# A nanobody against the helices and strands of an RNase H family protein

One aspartate stands out on a helix of our target, an RNase H family protein from Clostridium scindens: the starting nanobody meets it with both a lysine and an arginine. Every structure and binding outcome we discuss is computed, and none is measured.

Here is the target: MYEIHIFTSVDSANTRKSKKTYQYRLTWKKEVREGTGEIEGTLHEATLQALVEAMRRINQSCKIHIHSGDRYVLNMIDSQLDRWAGNGFRTAKGEPVQSKGLWEELWRLAKGQLIITEKGE

And here is the starting nanobody: EVQLVESGGGLVQAGESLRLSCAASGSDFRKLQFGWYRQPPGKQREGVAAITASGITAYAESVKGRFAISKANAKNTVYLQMNSLRPEDTAVYYCKVRDEYGAYWGQGTQVTVSS

A model of the two together, with the target as the first chain:
Amino acid sequence: MYEIHIFTSVDSANTRKSKKTYQYRLTWKKEVREGTGEIEGTLHEATLQALVEAMRRINQSCKIHIHSGDRYVLNMIDSQLDRWAGNGFRTAKGEPVQSKGLWEELWRLAKGQLIITEKGE
Amino acid sequence: EVQLVESGGGLVQAGESLRLSCAASGSDFRKLQFGWYRQPPGKQREGVAAITASGITAYAESVKGRFAISKANAKNTVYLQMNSLRPEDTAVYYCKVRDEYGAYWGQGTQVTVSS
């Protein structure tokens, strides 16, 4: 089973909706794969988009270390993602969670993967 | 529905070891994926170690080489061996399990490492 490190970054710490440029990098052994893109969205939406695109490039079960400066996204992966999958991605009031489509895609891509979030410094 | 009970926490000095246990009930233990998480004081919960149903393990970089996760299928128990403990390892430690319907958490056990 490969051990893959995913790094994401966004060109702005601004949490409000605006044009964001995001980047991701996958590393394993001596290999590197990179990607970049743009999204009109929040900081968290840009981080999620980067992570979803990085995860799409993984075609087998792996050990995955997720590195990101977006601690909110990492915290939600650790504490909420499995719970949301179990309740249809809804808040306590029954409303869809913010960015439900991206979270659903991340959940689907995470199936069969062994994931550790790395919250760094 | 799965129930998880952590135990083995306590107060230890830096450099010492501690072994946490997570007893699981209410499901087929052999098919479950388990993880250990921790919440340091004033911080959000973070992943520490994980183990697949088949016994494949992964560790956060901050604990690799010091901590070891294991399963005892006959005892329905997951362990976390924590060696060379540091003050920054001080946290409430939680066991988490995933099955086909979602995830379940234990209540947590406190580990305090004094210098």
């Amino acid at each position: 089973m490969y051990e893959i490190h995913i790094f994401t970054s966004v060109d702005s710490a601004n949490t409000r909706k605006s044009k964001k440029t995001y980047q991701y990098r996958l590393t394993w052994k001596k290999e590197v794969r990179e990607g970049t893109g743009e999204i009109e969205g929040t900081l968290h939406e840009a981080t999620l988009q980067a992570l979803v695109e990085a995860m799409r490039r993984i075609n087998q079960s792996c050990k995955i270390h997720i590195h990101s400066g977006d601690r909110y996204v990492l915290n939600m992966i650790d504490s909420q993602l499995d719970r949301w999958a179990g309740n249809g991605f809804r808040t306590a009031k029954g409303e869809p969670v913010q960015s439900k489509g991206l979270w659903e895609e991340l959940w689907r891509l995470a199936k069969g993967q062994l994931i550790i979030t790395e919250k760094g410094e | 529905e799965v129930q998880l009970v952590e135990s083995g926490g306590g107060l230890v000095q830096a450099g010492e070891s501690l072994r946490l246990s997570c007893a699981a009930s209410g499901s087929d233990f052999r098919k479950l994926q388990f993880g250990w998480y921790r919440q340091p004081p004033g911080k959000q919960r973070e992943g520490v170690a994980a183990i697949t149903a088949s016994g494949i393990t992964a560790y956060a970089e901050s604990v690799k080489g010091r901590f070891a996760i294991s399963k005892a299928n006959a005892k329905n128990t997951v362990y976390l061996q924590m060696n060379s403990l540091r003050p920054e390892d001080t946290a409430v430690y939680y066991c988490k399990v995933r099955d086909e319907y979602g995830a379940y958490w234990g209540q947590g056990t406190q580990v305090t490492v004094s210098s």

We number sequentially along each chain, without an antibody scheme. That aspartate is the target's D82, which faces the binder's CDR3, while CDR2 lies against strands carrying the target's K63 and L114. At each step we make swaps in the binder and compare the result with the parent sequence, our best design so far.

## The helix and the neighboring strands

We begin with K96L+Y101F. The binder's K96 forms a salt bridge with target D82, and Y101 grazes target G86. The pair gives a much worse binder, by prediction. The model finds no convincing placement, plausibly because leucine cannot pair with a carboxylate, though the two swaps are not separated.

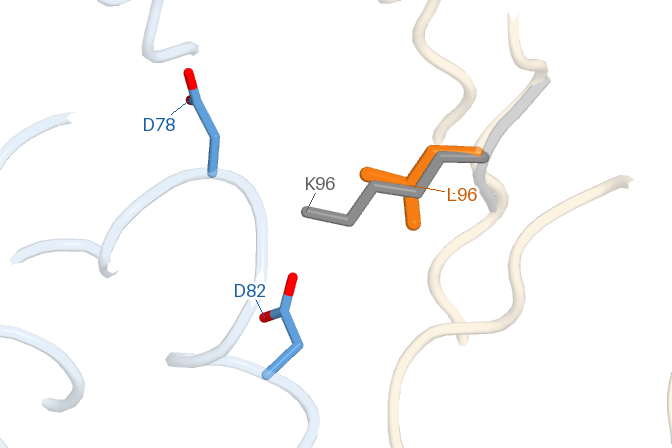
K96L near target D78 and D82, with the old side chain gray, the new one orange and target residues blue, as in all close-ups. Throughout, dashed lines are the polar contacts of just the one model drawn; the text follows the consensus of the predictions, so the two can differ.

Next is T52R, at a CDR2 threonine resting on target L114. The predicted change in binding is a large decrease. No reliable pose emerges, and a long, charged arginine may simply not fit beside that leucine.

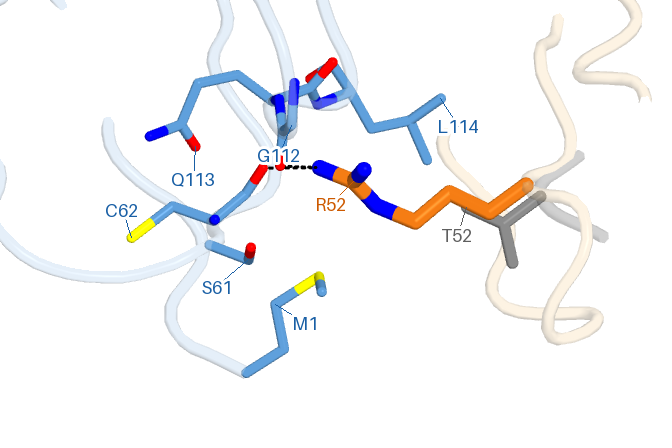
T52R with target M1, Q113 and L114 among the residues drawn.

In I56V+K96N, we change an isoleucine lying against target M1 and the lysine bridging to target D82. This variant, set against the parent sequence, is predicted to bind far more weakly. Its placement is uncertain. Losing the lysine's charge is the common thread with our first step.

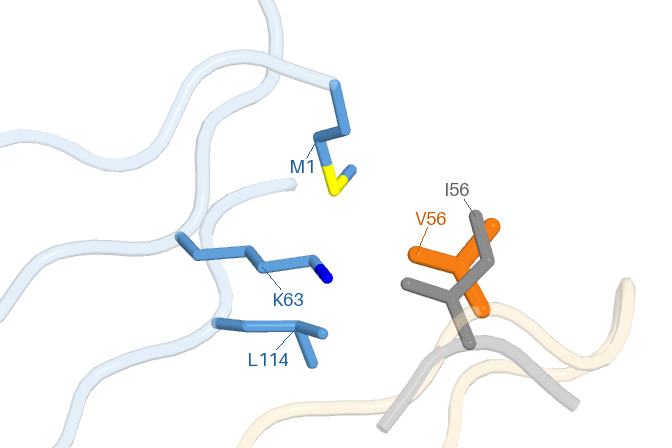
I56V with target M1, K63 and L114.

Now take A58L+Y101G. The binder's A58 touches target K63 and L114, while Y101 only brushes target G86. Here we get a better predicted binder, and it becomes the parent sequence. L58 keeps alanine's contacts and extends to target E3, H65, I115 and I116. G101 remains marginal, and the binder's R98 leaves target W107. Leucine filling space over the strands is the likely benefit, although it is not tested alone.

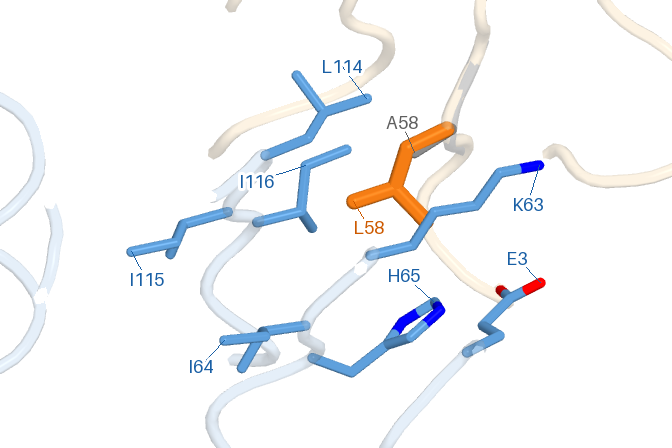
A58L with target E3, K63, I64, H65, L114, I115 and I116.

A103S changes a CDR3 alanine that sits against target D82. Computed binding drops sharply, and the model cannot settle on a complex. Serine adds only a hydroxyl, so perhaps this spot is tight or unsuited to a polar group.

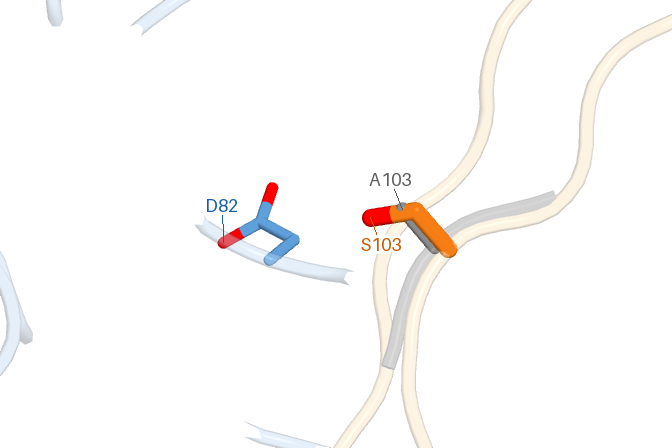
A103S beside target D82, with the variant overlaid on the earlier pose.

With T52S we return to the threonine on target L114. Against the parent sequence, this is a stronger predicted binder, and we carry it forward. S52 hardly reaches L114, while the binder's I56 gains contact with target K63. Together with the arginine result, this suggests that a small residue here lets CDR2 settle against the target.

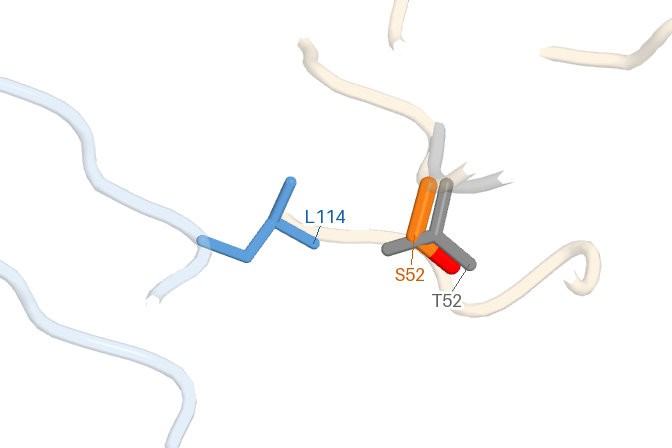
T52S beside target L114.

## Around the target's D82, G86 and L114

Consider K96Y+G102H. In the current parent, K96 bridges to target D82 and hydrogen-bonds to the backbone of target D78, while G102 skims D82. The result is a far worse binder in the model, with no dependable pose. Tyrosine gives up the charge, and histidine may crowd the helix; either could be responsible.

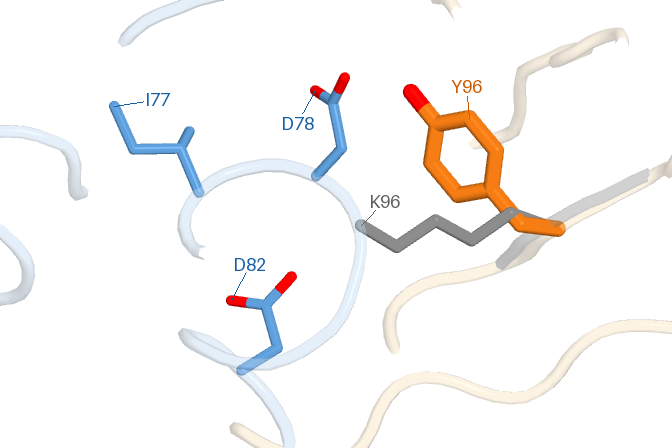
K96Y with target I77, D78 and D82, overlaid on the earlier pose.

Q33V+I51Y alters a CDR1 glutamine packed against target L114 and a CDR2 isoleucine just within its reach. Predicted binding shows a large decrease. We have no trustworthy complex, so the contacts cannot tell us which swap matters.

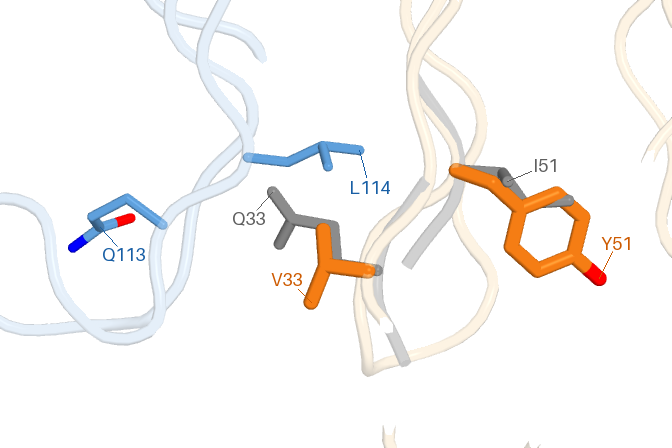
Q33V+I51Y near target Q113 and L114, overlaid on the earlier pose.

G101H replaces the glycine that lightly touches target G86. Beside the parent sequence, this variant is predicted to be about equivalent, so we keep glycine. H101 makes a backbone-to-backbone hydrogen bond with G86, but the binder's K96 loses its bond to target D78. The gain and loss may cancel.

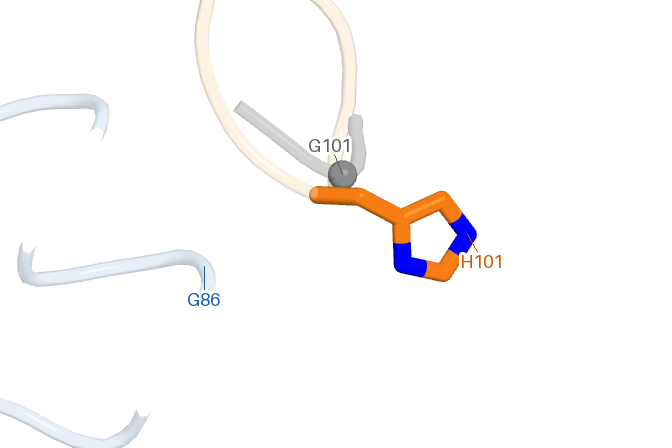
G101H beside target G86.

In I56V+G101D, the isoleucine starts against target M1 and K63, and the glycine at the edge of target G86. We see essentially no change in predicted binding, and the parent stays. V56 keeps both contacts, D101 finds no lasting partner, and the binder's E61 slips off target H5. Valine is tolerated here, which points toward K96N as the earlier trouble.

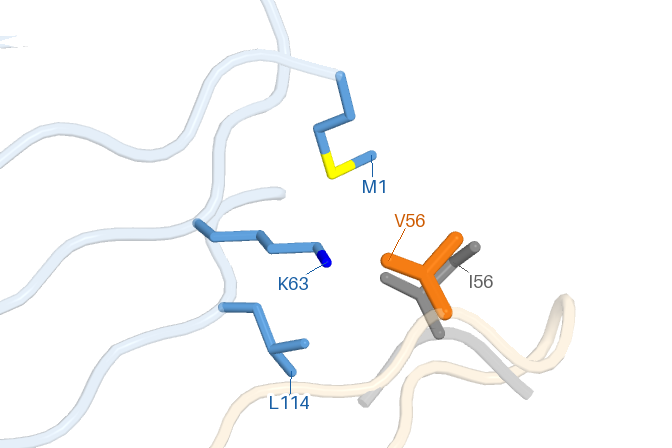
I56V with target M1, K63 and L114.

R98N changes the arginine that packs against target D82 and forms a salt bridge with it. The modelled effect on binding is a steep decrease. The nanobody shifts, leaving N98 grazing target N59, and contacts with target M1 and H65 are lost. This swap stands alone, so we can infer that arginine's reach and charge help hold the whole pose.

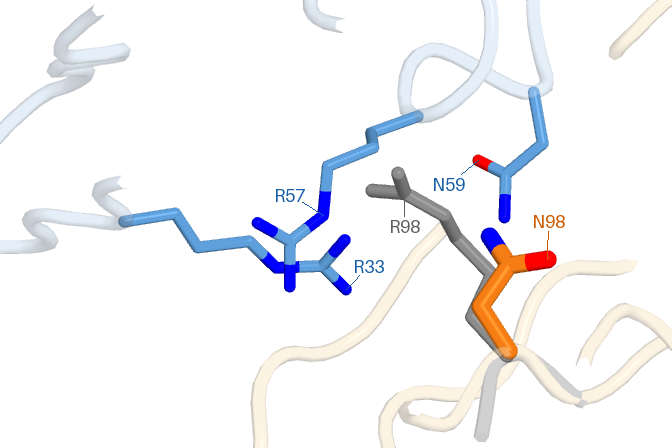
R98N with target R33, R57 and N59, the old binder overlaid on the new pose.

## CDR2 along the strands, CDR3 along the helix

I56T revisits the isoleucine on target M1 and K63. The variant and the parent sequence are predicted to bind about equally, and we retain isoleucine. Threonine preserves both contacts, suggesting that a compact, branched side chain suffices even when it is partly polar.

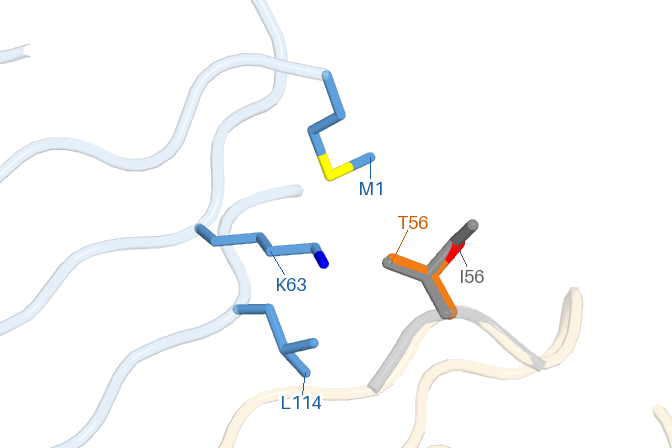
I56T with target M1, K63 and L114.

I56R+R98T changes that same isoleucine along with the arginine on target D82. We get a much worse predicted binder, without a credible pose. Losing R98 could explain this by itself, although R56 would also bring positive charge near target K63.

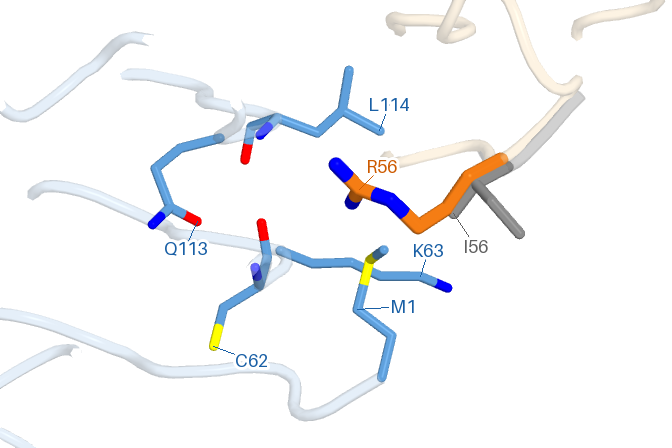
I56R near target M1, K63 and L114, overlaid on the earlier pose.

Now T57D+G101P. The binder's T57 makes a backbone hydrogen bond to target K63, and G101 has only a glancing contact with target G86. Predicted binding increases, and this is our new parent sequence. D57 keeps the hydrogen bond and adds a salt bridge to K63, while P101 packs against target A85 and G86. The binder's K96 now packs on target D82 but releases D78, and its E61 leaves target H65. Either the new charge pair or a stiffer, better-packed CDR3 could account for the gain.

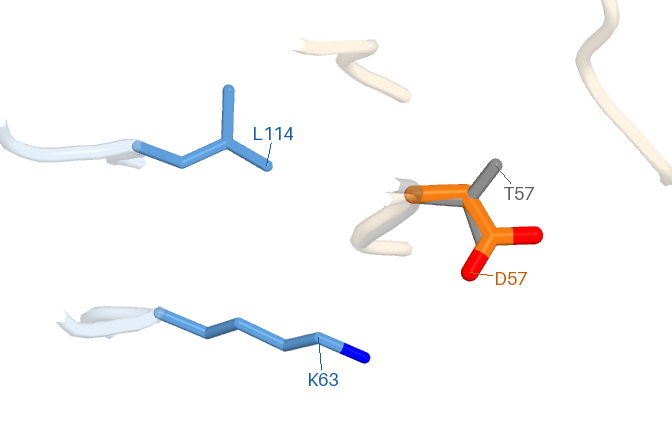
T57D with target K63 and L114.

A50W+Y59K changes an alanine against target L114 and a tyrosine that brushes target H65, I116 and E118. Compared with the parent sequence, this variant is expected to bind far more weakly. The model offers no firm placement. Tryptophan may be too bulky beside L114, but we cannot exclude the lysine.

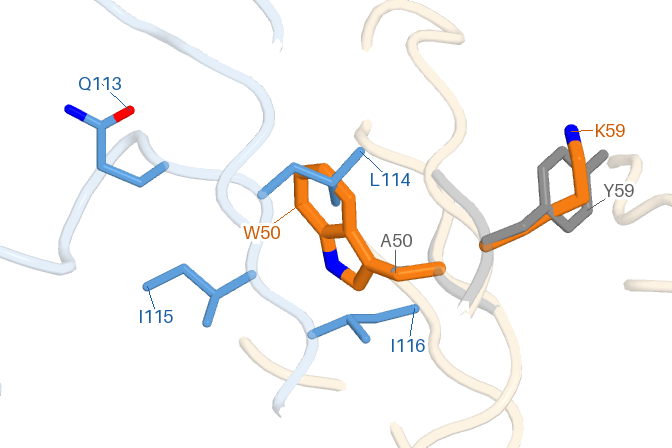
A50W+Y59K near target Q113, L114, I115 and I116, overlaid on the earlier pose.

D57T reverts the aspartate that holds target K63 by a salt bridge and a backbone hydrogen bond. Predicted binding is about unchanged, so D57 stays. The bridge disappears and the hydrogen bond survives, while the binder's E61 regains target H65 and P101 reaches target W107. The bridge thus looks dispensable, making proline the likelier source of the earlier gain.

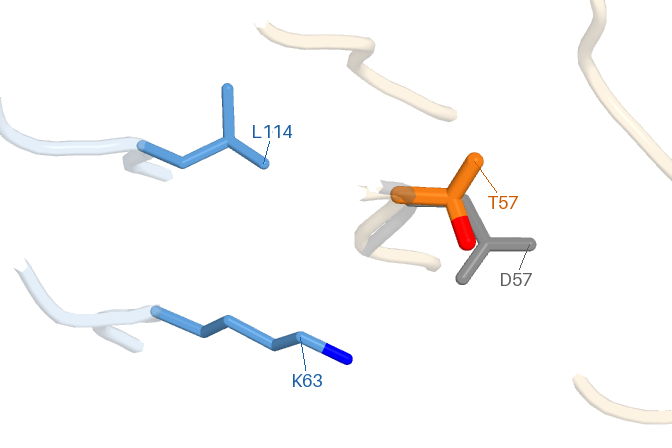
D57T with target K63 and L114.

R98S+A103V changes the bridging arginine and the alanine, both against target D82. The computed change in binding is a large decrease, with no secure pose. Each position has already proved sensitive alone, so both the lost charge and the added bulk may contribute.

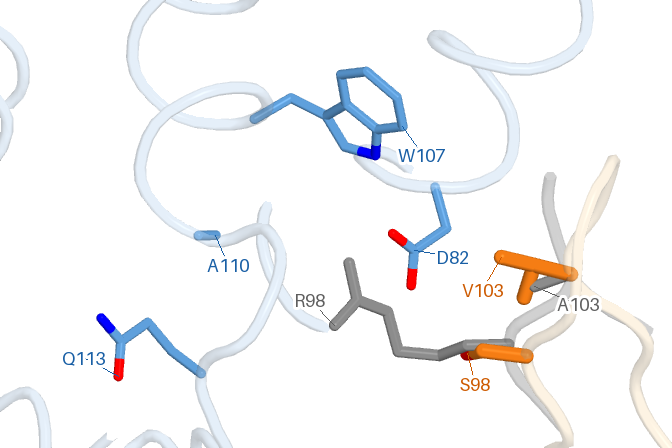
R98S+A103V near target D82, W107, A110 and Q113, overlaid on the earlier pose.

## The whole interface

Our best design carries T52S+T57D+A58L+Y101P relative to the start. It is predicted to bind far better, and its interface is modelled with confidence.

Here is its sequence: EVQLVESGGGLVQAGESLRLSCAASGSDFRKLQFGWYRQPPGKQREGVAAISASGIDLYAESVKGRFAISKANAKNTVYLQMNSLRPEDTAVYYCKVRDEPGAYWGQGTQVTVSS

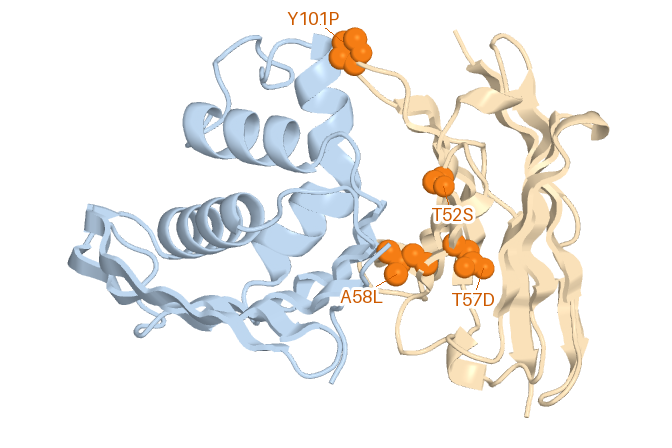
The final complex, with the target pale blue, the binder pale orange and side chains that differ from the start as orange spheres.

So what does this target want? At its D82, the predictions favor positive, long side chains at binder positions 96 and 98, with a small alanine at 103. Every variant lacking K96 or R98 fares much worse, although only R98 is replaced alone. Binder position 101 is more permissive, and proline appears to suit the helix at target A85 and G86.

On the strands, the predictions favor leucine at binder position 58, spread over target K63, L114 and I116, and a small serine at 52. Binder position 56 accepts isoleucine, valine or threonine, and 57 takes aspartate or threonine, both keeping the backbone bond to target K63. The framework contacts, including binder K64 with target E3, go untested.

The predictions argue against removing positive charge near target D82, enlarging binder A103, or adding bulk at binder position 52 and probably 50, beside target L114.